# Editing a minibinder against a DUF4145 domain-containing protein

The target, a DUF4145 domain-containing protein from Hyphomicrobiales: MYPIRIGFDQALERIESLLRNGHDAEALVTSMFTLEKLIKRSLRKAIVARGFTREQADTILGRDGFDSLKEKWPVFERQHRTLQEILDQNWQQIPEAKKMRNNLVHGIKVYDLEDCRTKASAVLAALRTLHAYVMQDYGSDPWNTQPRPKAQLQWVL

The starting binder: DDDDDDDDDSSALSLLSRLSKSFKKKLAKIFEENPDLIFDIFADLFPGMSAAEKREQYEKIEKFFLRALRQ

Predicted starting complex, target first:
């Protein structure tokens, strides 16, 4: 476990390492939390870019889970696209992956490791697609909490 | 505006109609206190419209959220 925030590529490598080592349930759980984090950080950036204060963005986002973030995404996203529109084919497994992660975290179900591996791999593909989209659309990486010098100026201008 | 049925769809109103009641109310409260934010969110959904045409669209959005505040 990394004690400090890690870069996006390192976060993906962490998931890939779990899969390579046969920790498929952990990979699924980690991948879904990673996807939610990416969605929430991207959405927060989008809300502030629309002119909201940080306090208003926190109020809007609250302690939202995946379904609430999904609903809010097209309101603030720069072109008002849904997550489904952005992820396209990569969206297909996400609703079930979320359900499986929630059941695993609550300890109420067990799943075949192959099912976990399949869903974690699908979430990895979604992570790559969404991150590339946000990087292209906003010109900066939403994953890090510390802004890079000048990275924010491209989409502000 | 004769939006009987063959008028151009407002992409903003189409987007907003799909939102849950609780999220609509949350937005409506923020917009009531900060009306300029409606413009900031939805300005890019009205490319090519004049200032007067945009104002008409924002009035429709304001009415939508006023209804959401009532319930």
């Amino acid at each position: 476990m990394y004690p400090i925030r890690i870069g996006f590529d390192q976060a993906l490598e962490r998931i890939e390492s779990l899969l390579r080592n046969g920790h498929d349930a952990e990979a699924l759980v980690t991948s879904m939390f990673t996807l939610e984090k990416l969605i929430k950080r991207s959405l927060r950036k989008a809300i502030v870019a629309r002119g909201f204060t940080r306090e208003q963005a926190d109020t809007i986002l609250g302690r939202d889970g995946f379904d609430s973030l999904k609903e809010k995404w097209p309101v603030f996203e720069r072109q008002h696209r849904t997550l489904q529109e952005i992820l396209d084919q990569n969206w297909q497994q996400i609703p079930e992956a979320k359900k499986m992660r929630n059941n695993l975290v609550h300890g109420i179900k067990v799943y075949d490791l192959e099912d976990c591996r399949t869903k974690a791999s699908a979430v990895l593909a979604a992570l790559r697609t969404l991150h590339a989209y946000v990087m292209q659309d906003y010109g900066s990486d939403p994953w890090n909490t510390q802004p890079r010098p000048k990275a924010q100026l491209q989409w502000v201008l | 505006d004769d939006d009987d049925d063959d008028d151009d769809d407002s992409s903003a109103l189409s987007l907003l109609s799909r939102l849950s009641k609780s999220f609509k109310k949350k937005l409506a409260k923020i917009f009531e206190e900060n009306p300029d934010l409606i413009f900031d969110i939805f300005a890019d959904l009205f490319p090519g419209m004049s200032a007067a045409e945009k104002r008409e669209q924002y009035e429709k959005i304001e009415k939508f959220f006023l209804r959401a505040l009532r319930q």

Every structure and outcome here comes from computation, with no assay behind it.

## The surface around target Glu71 and Val75

Binder Leu19 rests on target Val75, Phe23 nestles among target Glu71, Lys72, Val75 and Phe76, and Asn34 grazes target Gln56. What is the predicted verdict on Leu19Lys + Phe23Asp + Asn34Gln? Strongly detrimental. No reliable complex emerges, plausibly because charges replace greasy side chains at a largely nonpolar patch.

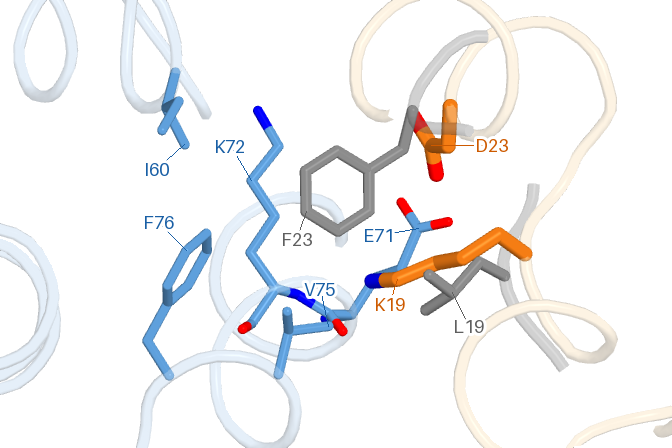
Phe23Asp and Leu19Lys overlaid on the earlier pose near target Glu71, Lys72, Val75 and Phe76, with old side chains gray, new ones orange and target residues blue. These views use one predicted model apiece and draw its polar contacts as dashes; the description keeps to bonds found in a majority of the models.

The starting design remains the incumbent, our best so far. Its Leu15 meets target Pro74, Leu27 brushes target Val75 and Phe76, and Leu45 lies against target His80. Does Leu15Phe + Leu27His + Leu45Ala leave predicted binding intact? No, it badly impairs it. The binder's placement becomes uncertain, and added bulk, added polarity or lost contact could each be responsible.

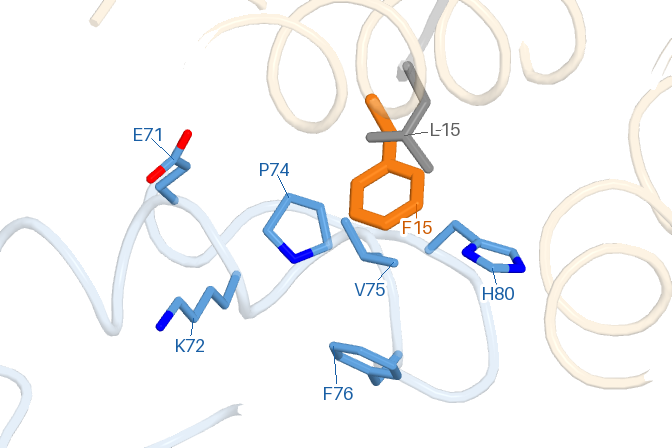
Leu15Phe overlaid on the earlier pose near target Pro74 and Val75.

Binder Ser20 hydrogen-bonds to target Glu71 through both backbone and side chain, close to Phe23's patch. If the binder carried Ser20Tyr + Phe23His, would predicted binding get stronger? No, it would weaken sharply. The arrangement is unresolved; tyrosine probably cannot reproduce serine's short reach, and histidine is more polar than phenylalanine.

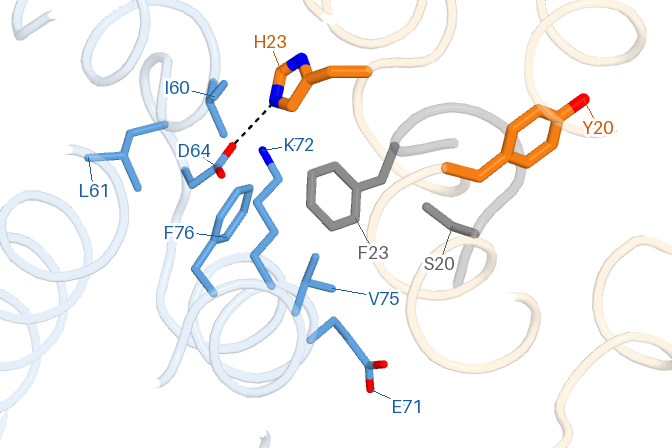
Phe23His and Ser20Tyr near target Glu71, Lys72, Val75 and Phe76.

## The surface around target Phe52 and Phe76

Besides Phe23 in its patch, the binder has Leu37 against target Gly51 and Phe52, and Asp40 skimming target Arg50 and Gly51. Which is predicted to bind more tightly, Phe23Tyr + Leu37Trp + Asp40Gln or the incumbent? The incumbent. The variant has no dependable placement, perhaps because the extra hydroxyl or the bulky tryptophan fits poorly.

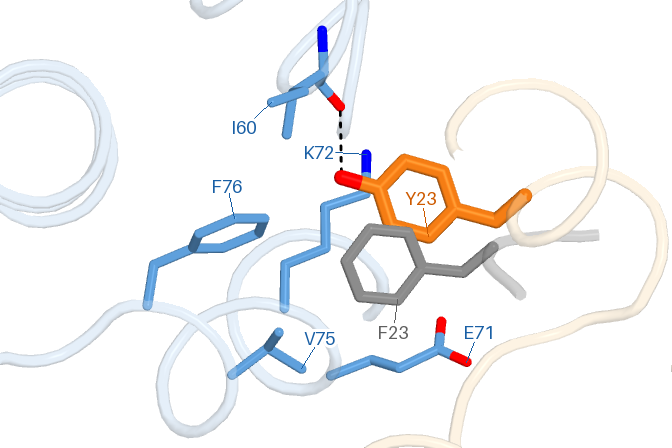
Phe23Tyr near target Glu71, Lys72, Val75 and Phe76.

Binder Leu27 lies at the edge of target Val75 and Phe76, and Leu37 covers target Phe52. Is Leu27Tyr + Leu37Asn likely to make the binder stickier? No, it is predicted to be far less sticky. No convincing complex forms, and either edit might be responsible.

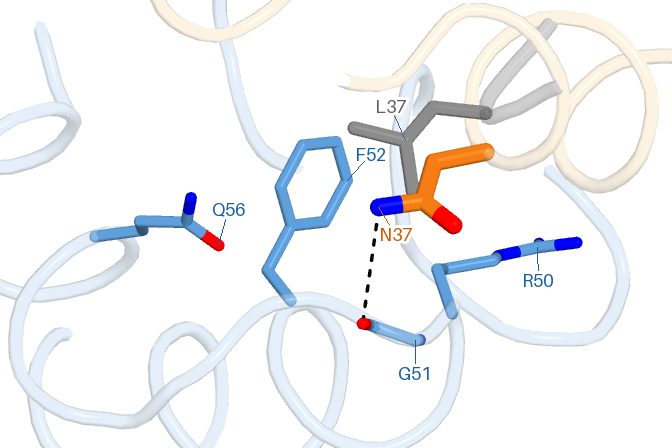
Leu37Asn near target Gly51 and Phe52.

Could you say whether Leu27Tyr alone, replacing that lightly touching leucine, favours binding? No, it is predicted to be very unfavourable. The placement is again uncertain, so this edit suffices for a large loss, and the previous round tells us little about Leu37Asn. Leucine's faint contacts do not explain this; perhaps there is no room for a ring.

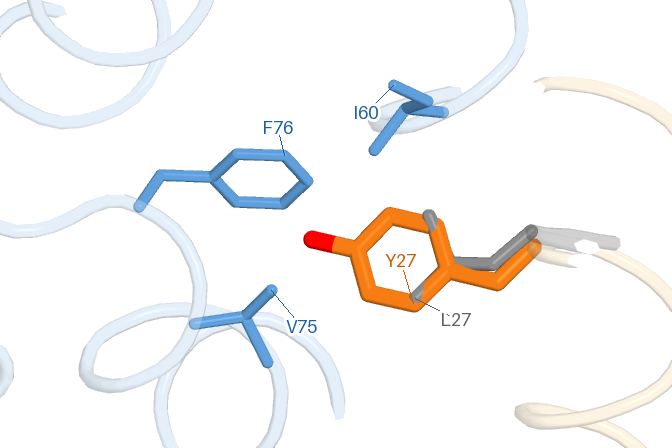
Leu27Tyr overlaid on the earlier pose near target Ile60, Val75 and Phe76.

Binder Lys26 hydrogen-bonds to the backbone of target Thr59, though it sits near the like charge of target Lys72. The predicted verdict on Lys26Asn? Detrimental. Asparagine only grazes Thr59, and binder Ile41 loses contact with target Phe76. Lysine's reach seems worth more than relief from repulsion.

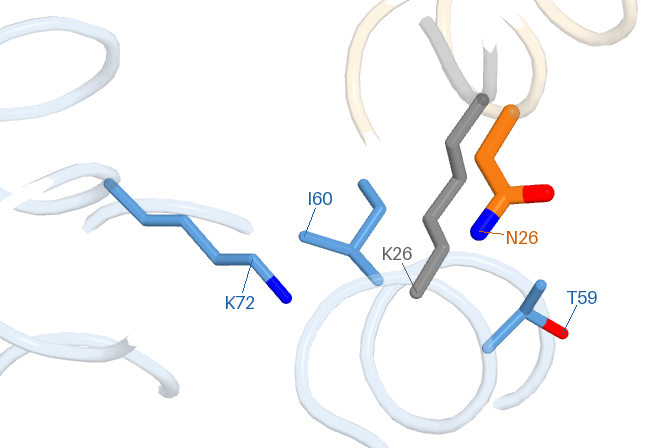
Lys26Asn near target Thr59, Ile60 and Lys72.

Binder Ser20 bonds to target Glu71, while Ile41 touches target Phe52 and Phe76 and makes backbone hydrogen bonds to target Arg50 and His80. Does Ser20Pro + Ile41Phe leave predicted binding intact? No, it impairs it severely. The complex cannot be placed with confidence. Proline lacks both serine's hydroxyl and its backbone NH, and phenylalanine may be too large.

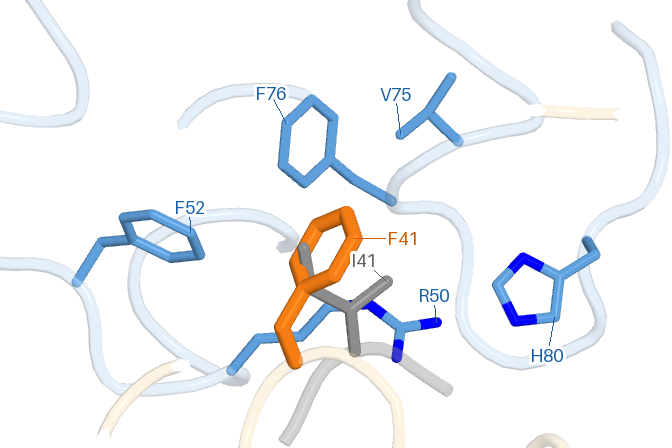
Ile41Phe near target Arg50, Phe52, Phe76 and His80.

Return to binder Phe23, against target Val75 and Phe76, and Leu37, against target Phe52. Would Phe23Arg + Leu37Met strengthen predicted binding? No, it would weaken it greatly. No settled arrangement appears. Methionine is the milder swap, so suspicion falls on arginine beside target Lys72, though neither is tested alone.

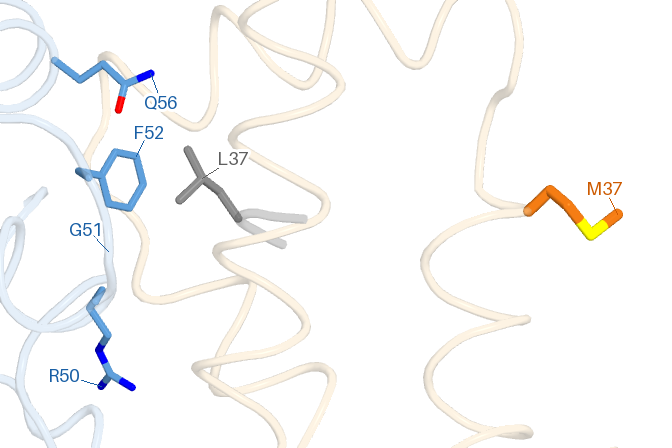
Leu37Met overlaid on the earlier pose near target Gly51 and Phe52.

Now take binder Ile41 by itself, against target Phe52 and Phe76. Which is predicted to bind more tightly, Ile41Val or the incumbent? The variant, which becomes the incumbent. Valine gives up Phe76 but keeps Phe52 and the backbone bonds, and binder Phe31 now reaches Phe52 too. The smaller side chain may let the helices settle closer to the target.

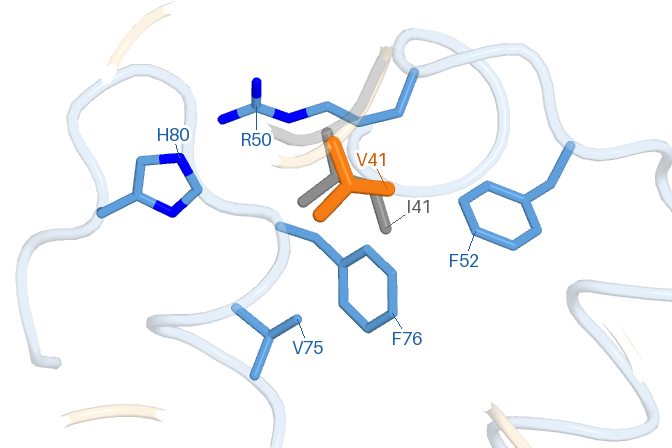
Ile41Val near target Arg50, Phe52, Phe76 and His80.

## The flanks of the site, from target Pro74 to Arg50 and His80

In this incumbent, Leu15 touches target Pro74 and Val75, Ser20 bonds to target Glu71, and Asp40 brushes target Arg50. Is Leu15Ala + Ser20Val + Asp40Ser likely to make the binder stickier? No, far less sticky in the prediction. Its position becomes unclear, plausibly from losing both leucine's surface and the hydroxyl at position 20.

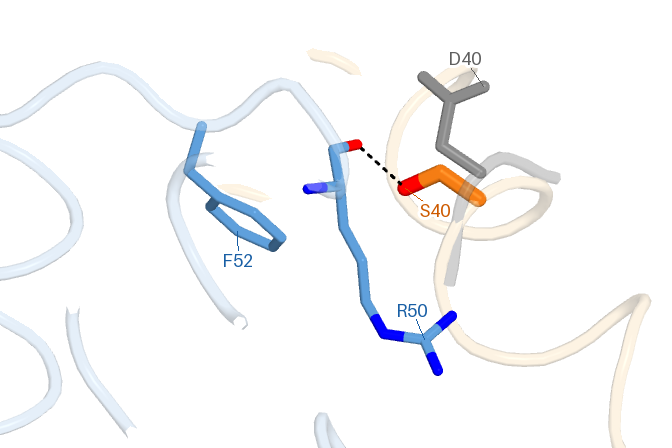
Asp40Ser near target Arg50 and Phe52.

Binder Asp36 and Met49 have no lasting target contact, and Asp40 has only that light touch on Arg50. Is Asp36Ala + Asp40Arg + Met49Leu a favourable change? Yes, it is predicted to be, and all three edits carry forward. Arg40 hydrogen-bonds to the backbones of target Ala49, Arg50 and Trp155 and lies along target Arg50 and Leu157. Its long reach to backbone carbonyls is the likely reason, since Ala36 and Leu49 stay clear of the target, but no variant isolates it.

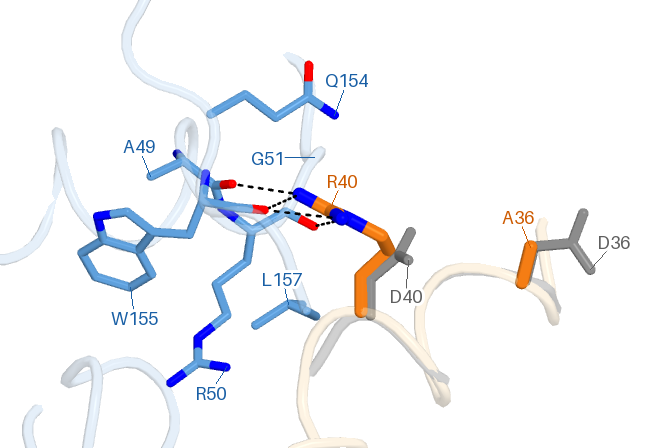
Asp40Arg and Asp36Ala near target Ala49, Arg50, Trp155 and Leu157.

Binder Asp44 forms a salt bridge with target Arg50 and a hydrogen bond with target His80. Phe42 grazes His80, and Leu15 still covers target Pro74 and Val75. The predicted verdict on Leu15Gln + Phe42Tyr + Asp44Pro? Detrimental. Gln15 leaves the target, binder Leu19 loses Val75, and Tyr42 and Pro44 make only glancing contact. Either the lost nonpolar contacts or Asp44's lost bonds could matter.

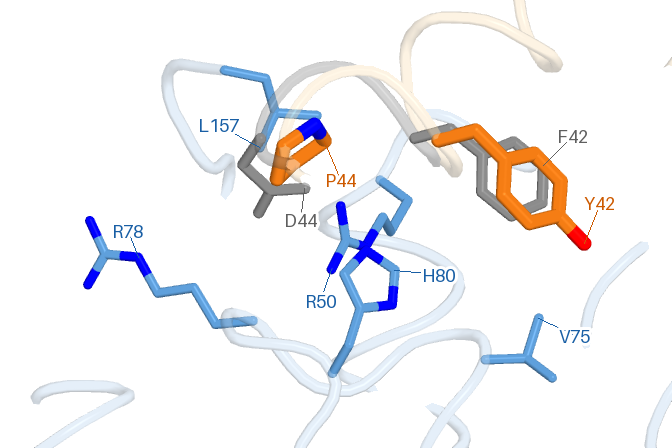
Asp44Pro and Phe42Tyr near target Arg50, Val75 and His80.

Binder Leu37 meets target Gly51 and Phe52, Ala43 has no lasting contact, and Asp44 holds target Arg50 and His80. Does Leu37Ile + Ala43Trp + Asp44Gln leave predicted binding intact? No, it impairs it heavily. Trp43 gains target Leu157, and Gln44 bonds to Arg50 and touches target Arg78. But Ile37 loses Gly51, and binder Arg40 loses its bond to target Trp155. The new shapes may unseat this helix; the contacts alone do not explain so large a drop.

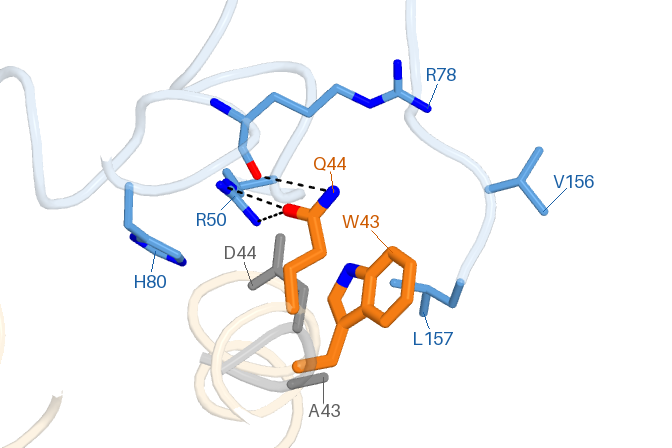
Asp44Gln and Ala43Trp near target Arg50, Arg78 and Leu157.

Binder Asp5 makes no steady contact, unlike Asp44 with its bonds to target Arg50 and His80. Would Asp5Asn + Asp44Pro strengthen predicted binding? No, it would stay about the same, and the incumbent stands. Asn5 stays clear, Pro44 merely skims target Arg50, Arg78 and His80, and binder Arg40 again loses target Trp155. The salt bridge thus looks dispensable, which points to Leu15Gln or Phe42Tyr in the earlier loss.

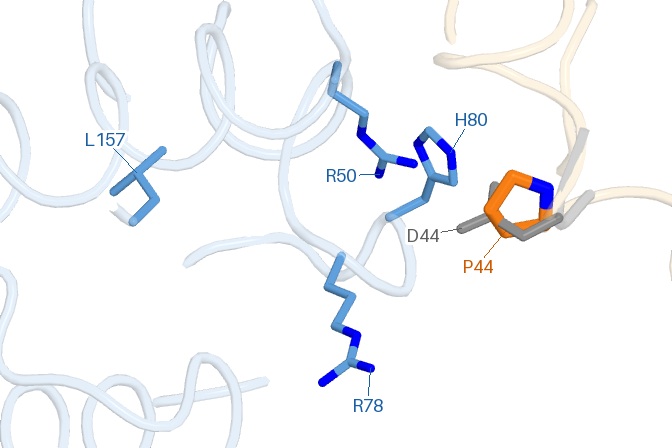
Asp44Pro near target Arg50, Arg78 and His80.

Binder Phe39 just reaches target Leu157, and Asp44 still has its bonds. Which is predicted to bind more tightly, Phe39Glu + Asp44Pro or the incumbent? The variant, which takes over. Glu39 lies against Leu157 and Pro44 against target His80, while binder Val41 trades its backbone bond to target Arg50 for close contact with it. Since proline brought no gain before, Phe39Glu probably contributes, perhaps by shifting how the helix sits, though it is never tried alone.

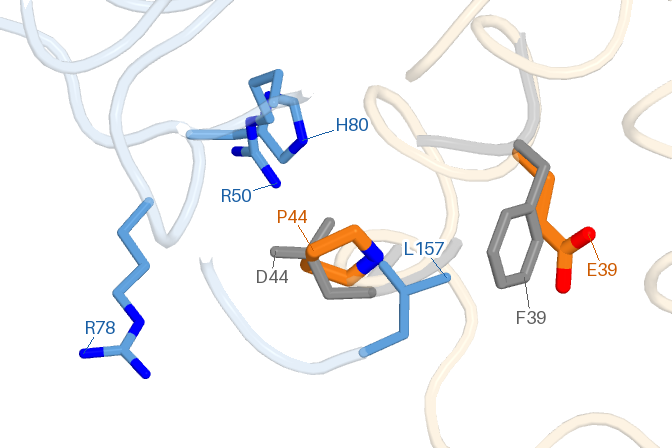
Asp44Pro and Phe39Glu near target Arg50, His80 and Leu157.

## The binder's acidic N-terminus

Binder Asp7 has no lasting contact with the target. Is Asp7Ala likely to make the binder stickier? No, predicted binding is essentially unchanged, and the incumbent stays. Alanine makes no contact either, so the position probably lies outside the interface.

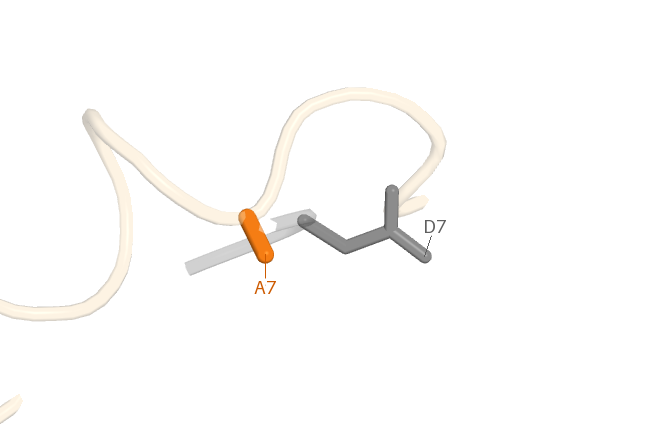
Asp7Ala, with no target residue close enough to draw.

## What the target wants

The best design carries Asp36Ala + Phe39Glu + Asp40Arg + Ile41Val + Asp44Pro + Met49Leu. It has a confidently modelled interface and is predicted to bind far better than the start.

Its sequence: DDDDDDDDDSSALSLLSRLSKSFKKKLAKIFEENPALIERVFAPLFPGLSAAEKREQYEKIEKFFLRALRQ

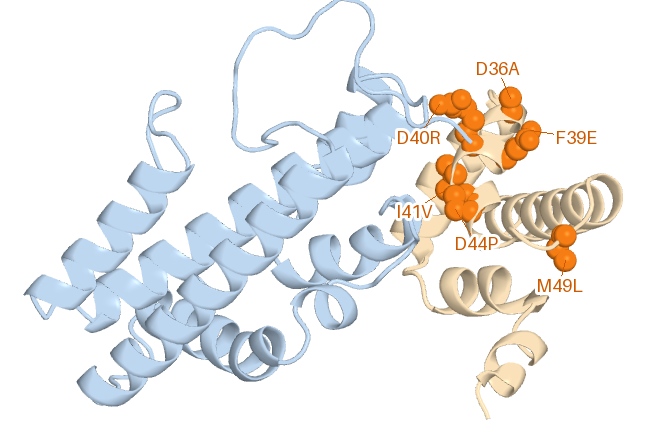
The whole final complex, with the target pale blue, the binder pale orange and side chains that differ from the start as orange spheres.

The predictions favor keeping the binder's nonpolar face: Leu15, Leu19, Phe23 and Leu27 over the target surface from Pro74 to Phe76; Ile30, Phe31, Leu37 and a compact Val41 around target Phe52; and Leu45 on target His80. They favor a small hydrogen-bonding Ser20 for target Glu71 and a long Lys26 for the backbone of target Thr59. They also favor Arg40, which in the final model bonds to target Ala49, Arg50 and Gln154, together with Glu39 on target Leu157 and Pro44 on His80, where a salt bridge to Arg50 appears unnecessary.

Avoid tyrosine at binder position 27 and asparagine at 26, each predicted to be harmful alone. Charged, polar or bulkier replacements across the nonpolar face, and replacements of Ser20, also look risky, though that evidence comes from edits made together.